# Tuning a minibinder against the enterocin A immunity protein

The target, the enterocin A immunity protein from Clostridium: MEKKIINVDEDTIHKIISELKEIQDLTPDDAIKFRINNLLSIIEKLSSKNESDSIEEIIYKKMKESVSRNPELNVKLYMLYRSLSDGRISEEKAKEMYETYVQMYPYDTLIY

The starting design, a 90-residue minibinder: GKIYVFLFDDNGTISVLGEYDERIFEIAKKIKDNFDEFVEELKENYSDFKEDDNVYNVIIEYEGLKLRVVLAEEEIDGETDYAIALQVLN

This is the structural model for those sequences.
């Protein structure tokens, strides 16, 4: 059975929240307002789970940061990120590999 | 220059980090499909070729483009992934 994973970035979540609040402001119907509040609560709960300091999020952020200045680290972190997201390695192993890669591929330029 | 990063996995899934360009993607796919031959050509033909822990970083000219090519290949649990970063320098 194929497991669908949908990546939703923060900007998309914020846009959905903004549109829901706008609809809520446009309707005088209390039943619709109540349903919108329920949807906002569901989205907030999902966003809170996605904002934890998981190793997956740490790797992703470092991966994005390294694209231009540290391309060797970037490609290793990309493969690490994907392996973790696919469940091929544990979070504990991913943390160990992350720390190793950051030490193996330091940034070339240190400014002060 | 613009940087394009692709991940190719053993299941045929292609992930794109950041920018997408069809011409650049076709170059990356060609490199991935011919990875071993491409790496051997780099070793033979480019004096500034660098290899460190299965990560390759080289500047080449290809199809009128000057490209920084950063390649990595990794095998985990019998599956081989390829990460290919291309930075257009011209």
């Amino acid at each position: 059975m194929e497991k669908k994973i949908i990546n939703v970035d923060e900007d998309t979540i914020h846009k959905i929240i903004s549109e829901l609040k706008e609809i809520q402001d446009l309707t005088p119907d209390d039943a619709i307002k109540f349903r919108i509040n329920n949807l906002l609560s569901i989205i907030e709960k999902l966003s809170s789970k996605n904002e934890s300091d998981s190793i997956e999020e740490i790797i992703y952020k470092k991966m994005k940061e390294s694209v231009s200045r540290n391309p060797e680290l970037n490609v290793k972190l990309y493969m690490l990120y994907r392996s973790l997201s696919d469940g091929r390695i544990s979070e504990e192993k991913a943390k160990e590999m992350y720390e190793t890669y950051v030490q193996m591929y330091p940034y070339d330029t240190l400014i002060y | 220059g613009k940087i394009y990063v692709f991940l190719f996995d053993d299941n045929g899934t292609i992930s794109v980090l950041g920018e997408y360009d069809e011409r650049i993607f076709e170059i990356a796919k060609k490199i991935k499909d011919n990875f071993d031959e491409f790496v051997e050509e780099l070793k033979e033909n480019y004096s500034d070729f660098k290899e460190d822990d299965n990560v390759y970083n080289v500047i080449i000219e290809y199809e009128g483009l000057k490209l920084r090519v950063v390649l990595a290949e990794e095998e985990i649990d019998g599956e081989t992934d390829y990460a290919i970063a291309l930075q257009v320098l011209n």

The site was a largely helical surface of the target. V67, P71, V75, Y78 and M79 formed a hydrophobic patch, bordered by the charged E72, K76, R82, D86 and R88. The binder laid its β-strands across this surface, meeting the patch mostly with nonpolar side chains and the border mostly with polar ones.

Nothing was measured in the lab: every structure and every effect on binding was a model's prediction.

## Trial 1: L to I at position 7

The binder was modified by L to I at position 7, and its predicted affinity fell. In strand 1, its L7 had rested against the target's Y78, M79 and R82. Isoleucine is equally large but branches closer to the backbone, so shape may have mattered, although the mutant could not be placed reliably. The start remained the running best.

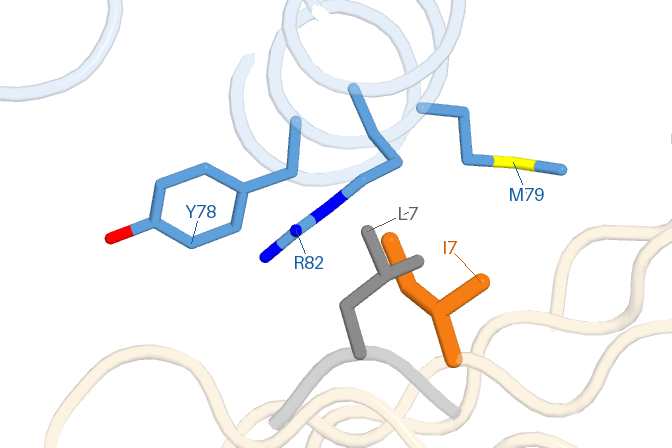
L to I at binder position 7, with the old side chain in gray, the new one in orange, and target residues Y78, M79 and R82 in blue. The close-ups each come from a single predicted structure, whose polar contacts are dashed; the text follows the consensus of the predictions, so the two can differ.

## Trial 2: D to W at position 9

The sequence containing D to W at position 9 was predicted to bind more loosely. The binder's D9, in strand 1, had formed a salt bridge with the target's R82, while lying near its like-charged D86. No trustworthy pose emerged for tryptophan, but losing the attraction plausibly outweighed relieving the repulsion.

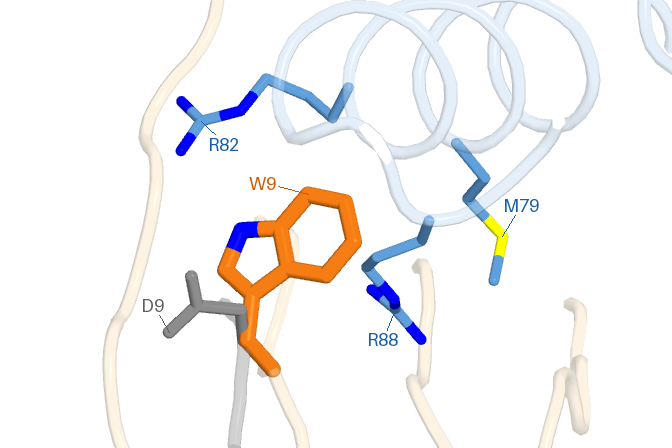
D to W at position 9, with target residues M79, R82 and R88.

## Trial 3: A to F at position 83

The binder bearing A to F at position 83 was modelled as sticking worse than the running best. Its A83, in strand 6, had tucked a methyl group against the target's V75 and M79. A phenyl ring may have been too bulky there, though the mutant's placement was too uncertain to tell.

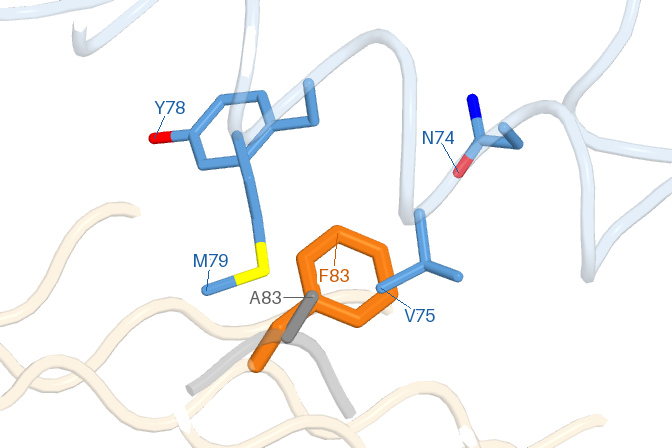
A to F at position 83, with target residues N74, V75, Y78 and M79.

## Trial 4: N to K at position 57

What N to K at position 57 did to predicted binding was reduce it. The binder's N57, in strand 4, had touched the target's E72 and hydrogen-bonded to it. Lysine offered an opposite charge but yielded no dependable structure. Perhaps the shorter amide suited the spacing better.

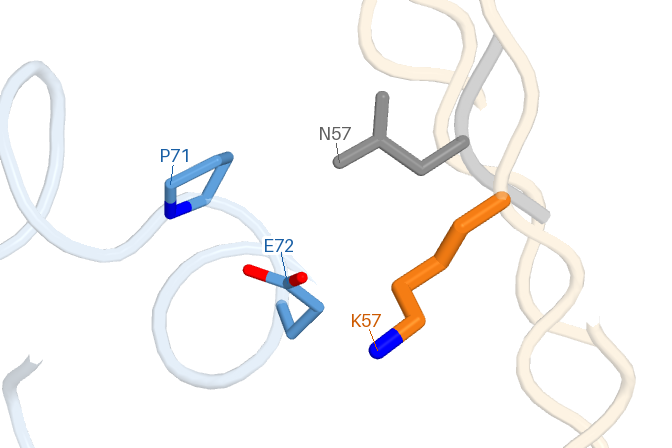
N to K at position 57, with target residues P71 and E72.

## Trial 5: V to M at position 70

V to M at position 70 was expected to weaken the complex. The binder's V70, in strand 5, had nestled against the target's P71, E72 and V75. Methionine's contacts could not be established, but it is longer, more flexible and less inclined to form strands, any of which could have hurt.

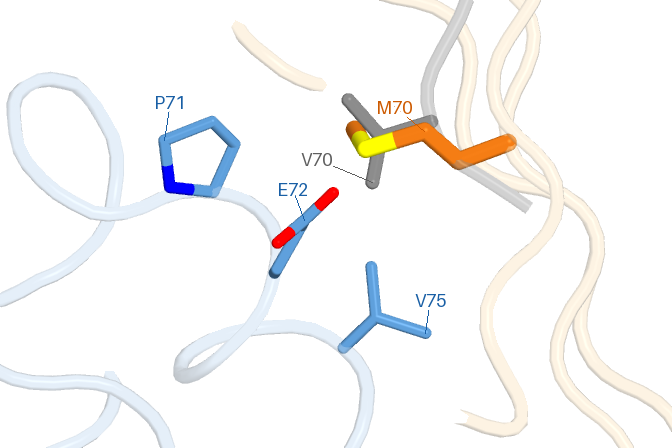
V to M at position 70, with target residues P71, E72 and V75.

## Trial 6: V to Y at position 70

With V to Y at position 70, the binder's computed affinity dropped. How tyrosine would meet the target's P71, E72 and V75 was left unresolved. Since a flexible chain and a rigid ring both fared worse than valine, the spot probably favored something compact.

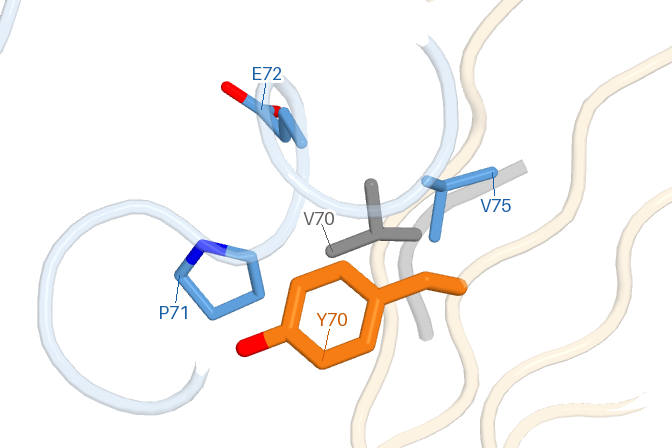
V to Y at position 70, with target residues P71, E72 and V75.

## Trial 7: V to S at position 16

The sequence containing V to S at position 16 was predicted to bind far more tightly and became the running best. Both valine and serine hydrogen-bonded to the target's Y78 through the backbone of strand 2. The differences lay elsewhere: the binder's S15 gained a hydrogen bond to that tyrosine, and its D81 came against the target's M79. Serine may have let the strands settle more favorably, but its own contacts did not explain so large a gain.

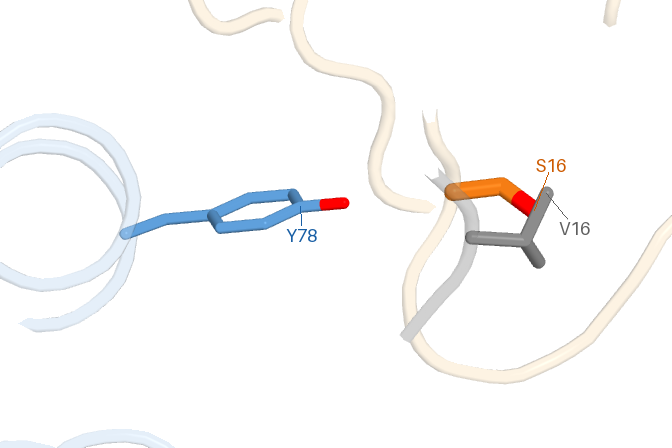
V to S at position 16, with target residue Y78.

## Trial 8: L to Y at position 7

The binder bearing L to Y at position 7 was predicted to hold on less well than the running best. Tyrosine kept leucine's contact with the target's Y78 but left M79 and R82 for M63 and N74, hydrogen-bonding to the latter. Despite new contacts elsewhere, the binder's S15 lost its hydrogen bonds to the target's Y78 and R82. Accommodating the ring apparently cost more than it returned.

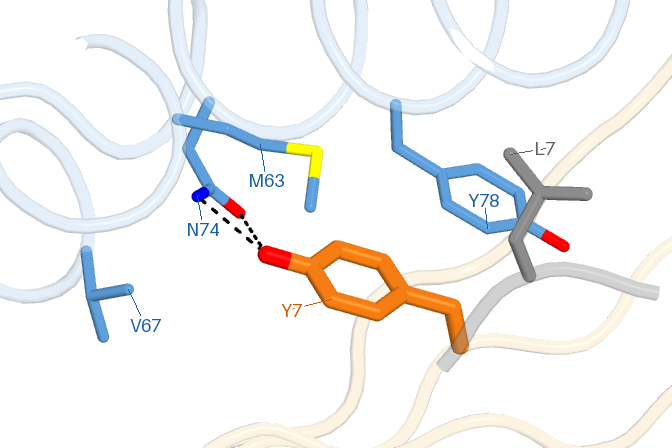
L to Y at position 7, with the old binder laid onto the new pose and target residues M63, V67, N74 and Y78.

## Trial 9: A to L at position 83

Relative to the running best, A to L at position 83 sharply reduced predicted binding. Alanine's fit against the target's V75 and M79 gave way to no clear arrangement. As with phenylalanine, crowding was a likely cause, even though the new side chain was hydrophobic.

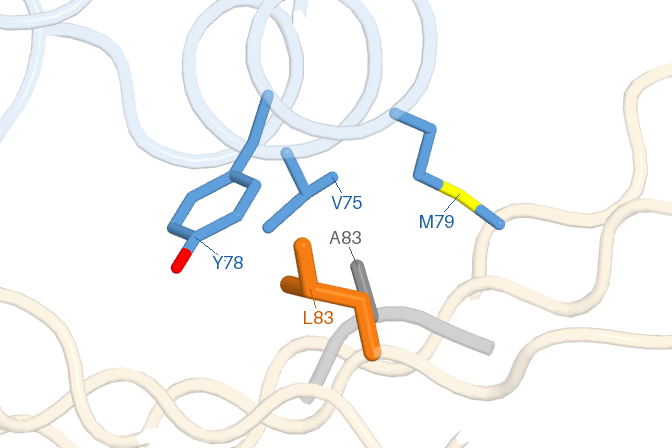
A to L at position 83, with target residues V75, Y78 and M79.

## Trial 10: E to D at position 74

E to D at position 74 was expected to leave the complex about as stable as before. From strand 5, either acid formed a salt bridge with the target's K76, touched M79 and hydrogen-bonded to Y101. The carboxylate seemed to matter more than its reach. The running best kept glutamate.

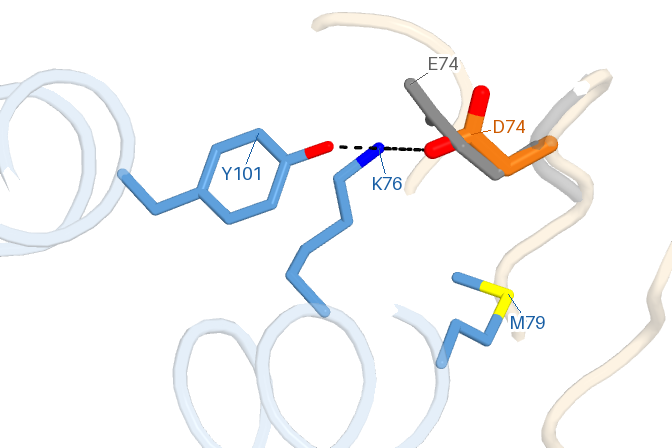
E to D at position 74, with target residues K76, M79 and Y101.

## Trial 11: A to T at position 83

The binder was altered by A to T at position 83, and its modelled affinity declined. Threonine retained alanine's contacts with the target's V75 and M79 and added Y78. However, the binder's V70 parted from the target's E72, and its A72 from the target's M79. Even this modest extra bulk may have nudged strand 5 away.

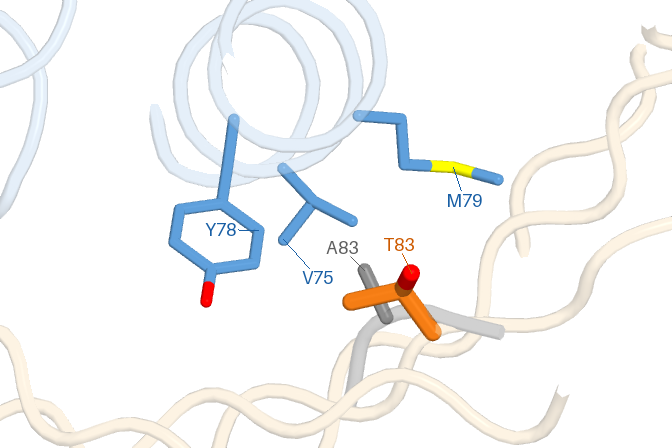
A to T at position 83, with target residues V75, Y78 and M79.

## Trial 12: L to E at position 7

The sequence containing L to E at position 7 was computed to bind far more loosely. No reliable pose was found. Glutamate could in principle pair with the target's R82, but leucine had also covered Y78 and M79, where burying a charge was probably costly.

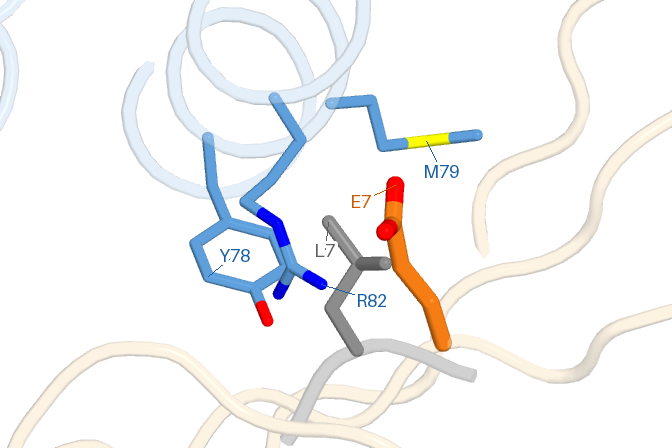
L to E at position 7, with target residues Y78, M79 and R82.

## Trial 13: L to V at position 7

The binder bearing L to V at position 7 was predicted to stick worse than the running best. Valine still reached the target's Y78, M79 and R82, but the binder lost the hydrogen bonds from its S15 to the target's R82 and from its S16 backbone to the target's Y78. Like isoleucine, valine branches beside the backbone, suggesting again that leucine's shape mattered.

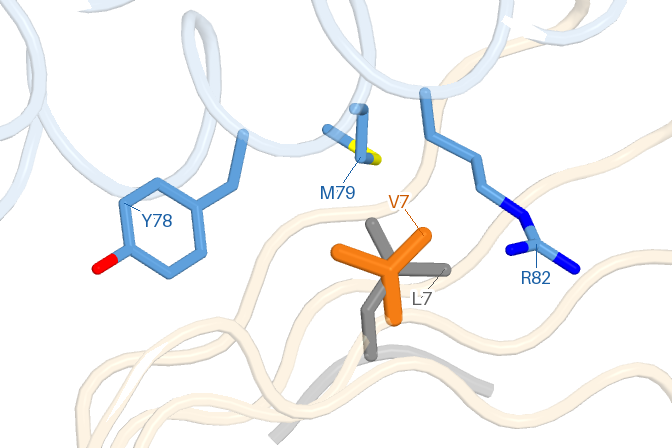
L to V at position 7, with target residues Y78, M79 and R82.

## Trial 14: A to Y at position 83

The effect of A to Y at position 83 was to lower computed binding. Where alanine had met the target's V75 and M79, tyrosine lay against N74, V75 and Y78, hydrogen-bonding to N74 and the V75 backbone. The binder shifted, pulling its L7 off the target's M79 and its V55 off the target's E72 and K76. The new bonds apparently did not repay that displacement.

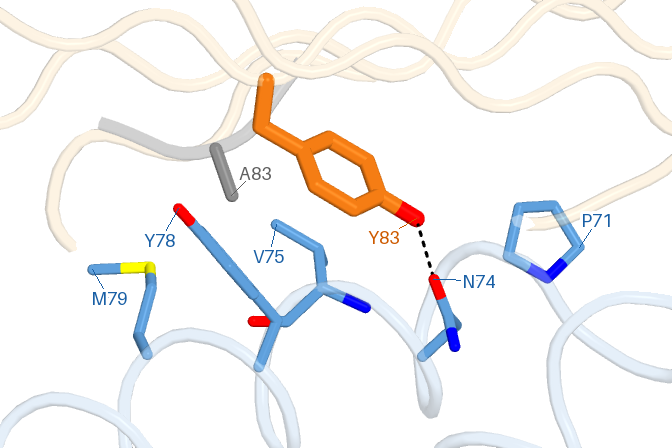
A to Y at position 83, with target residues P71, N74, V75, Y78 and M79.

## Trial 15: T to R at position 13

T to R at position 13 was expected to strengthen the complex, and it joined S16 in the running best. Threonine, in strand 2, had only grazed the target's R82. Arginine lay against that residue and formed a salt bridge with the target's D86. These gains seemed to outweigh its closeness to the target's positive R82 and R88.

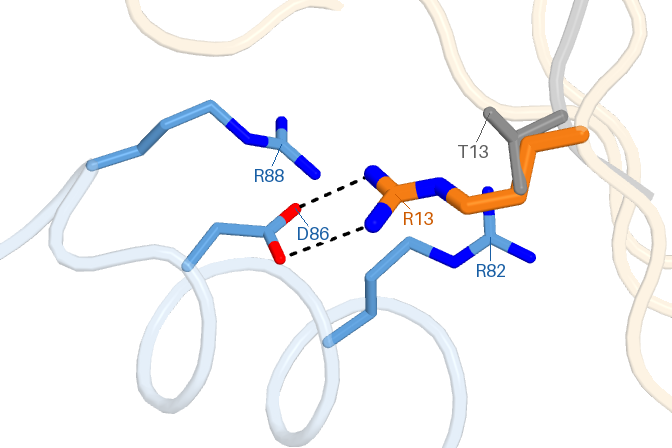
T to R at position 13, with target residues R82, D86 and R88.

## Trial 16: D to L at position 9

With D to L at position 9, the binder's predicted affinity fell. Leucine touched the target's R82 but could not keep aspartate's salt bridge. Other contacts were reshuffled, with the binder's V5 leaving the target's Y78 and its L7 leaving the target's M79. Together with the tryptophan mutation, this suggested a need for negative charge here.

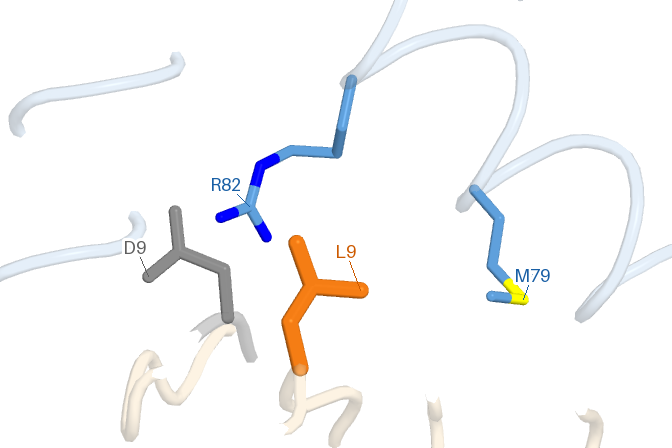
D to L at position 9, with the old binder laid onto the new pose and target residues M79 and R82.

## Trial 17: D to A at position 81

The sequence containing D to A at position 81 was modelled as binding much more loosely. The binder's D81, in strand 6, had leaned on the target's M79 and formed a salt bridge with its R88. The mutant's position was uncertain, but the missing charge pair was a reasonable explanation.

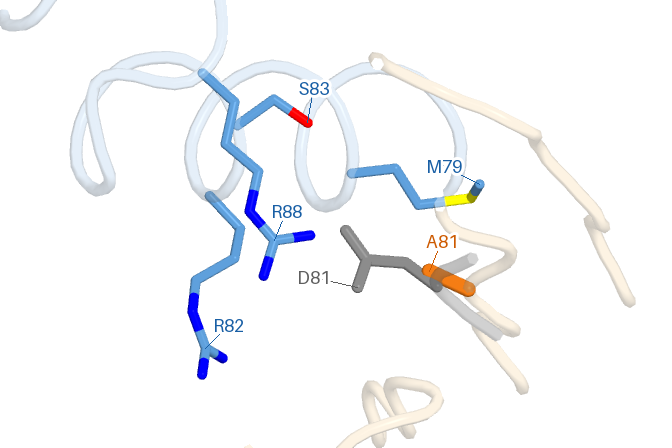
D to A at position 81, with target residues M79, R82, S83 and R88.

## Trial 18: A to Y at position 72

The binder bearing A to Y at position 72 was predicted to stick far worse than the running best. In strand 5, tyrosine kept alanine's contacts with the target's V75 and M79, reached K76 and hydrogen-bonded to Y101. Meanwhile, the target's K76 switched its salt bridge from the binder's E74 to the binder's D53, which lost its hold on the target's Y105. The ring probably disrupted a useful polar network.

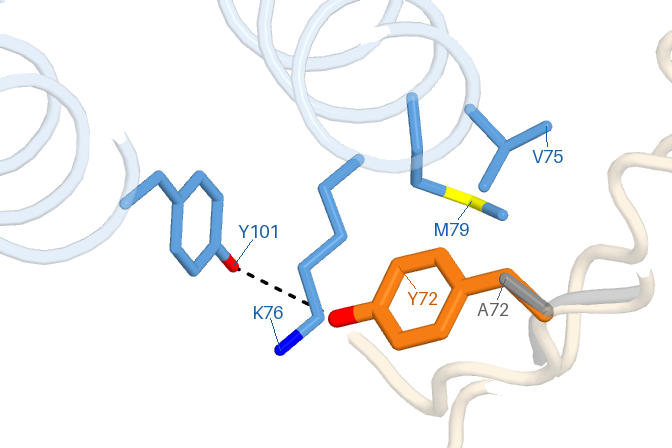
A to Y at position 72, with target residues V75, K76, M79 and Y101.

## Trial 19: A to W at position 85

What A to W at position 85 did to predicted binding was improve it, and the mutation was kept. Alanine, in strand 6, had scarcely reached the target's V75. Tryptophan lay against P71 and V75 and hydrogen-bonded to the backbone of the target's V67. Elsewhere, the binder's D52 backbone bonded to the target's Y105 as the binder's D53 let go of it. The indole likely filled vacant space, suiting the hydrophobic surface while offering an NH to the backbone.

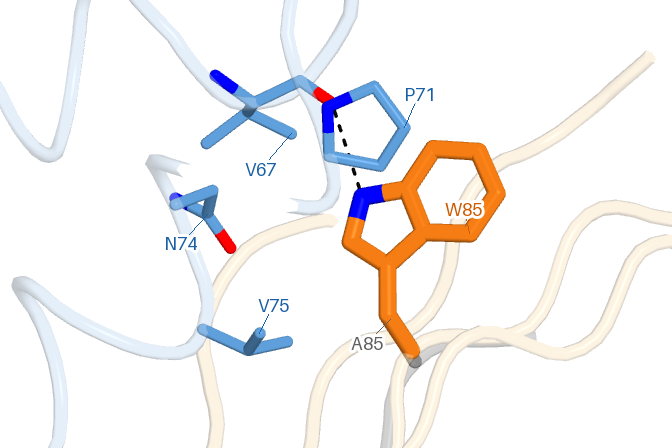
A to W at position 85, with target residues V67, P71, N74 and V75.

## The overall best

The best design combined V to S at position 16, T to R at position 13 and A to W at position 85. It was predicted to bind far better than the start, and its interface was modelled with confidence.

Final sequence: GKIYVFLFDDNGRISSLGEYDERIFEIAKKIKDNFDEFVEELKENYSDFKEDDNVYNVIIEYEGLKLRVVLAEEEIDGETDYAIWLQVLN

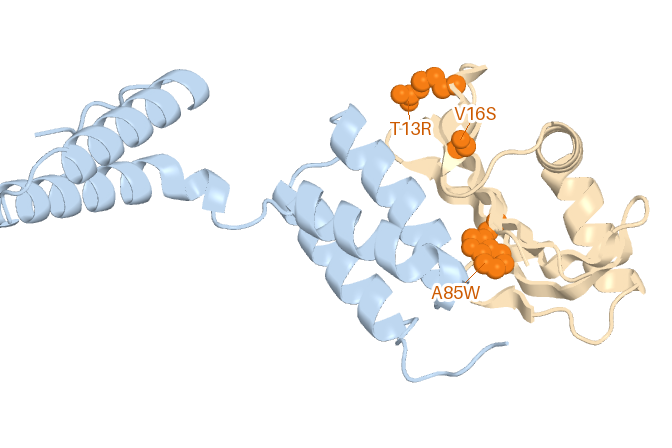
The whole final complex, with the target in pale blue, the binder in pale orange, and side chains that differ from the start as orange spheres.

## What this target wants from a binder

Over the target's V75, Y78 and M79, the predictions favored closely fitted nonpolar side chains. Leucine at binder position 7 beat β-branched, aromatic and acidic replacements. Valine was preferred at 70 and alanine at 72 and 83, where every larger residue tried did worse. Bulk paid off at position 85, where tryptophan reached the target's V67, P71 and V75.

Around that core, the predictions favored matched charges: aspartate at binder positions 9 and 81 for the target's R82 and R88, either acid at 74 for its K76, and arginine at 13 for its D86. Facing the target's E72, however, asparagine at 57 did better than lysine. Serine was strongly preferred to valine at 16, where strand 2 hydrogen-bonded to the target's Y78.

The changes to avoid, by these predictions, were enlarging residues that already fitted, putting a charge at position 7, and removing the acids that met the target's arginines. Larger side chains helped where the original had hardly reached the target, while new contacts that displaced existing ones usually did not.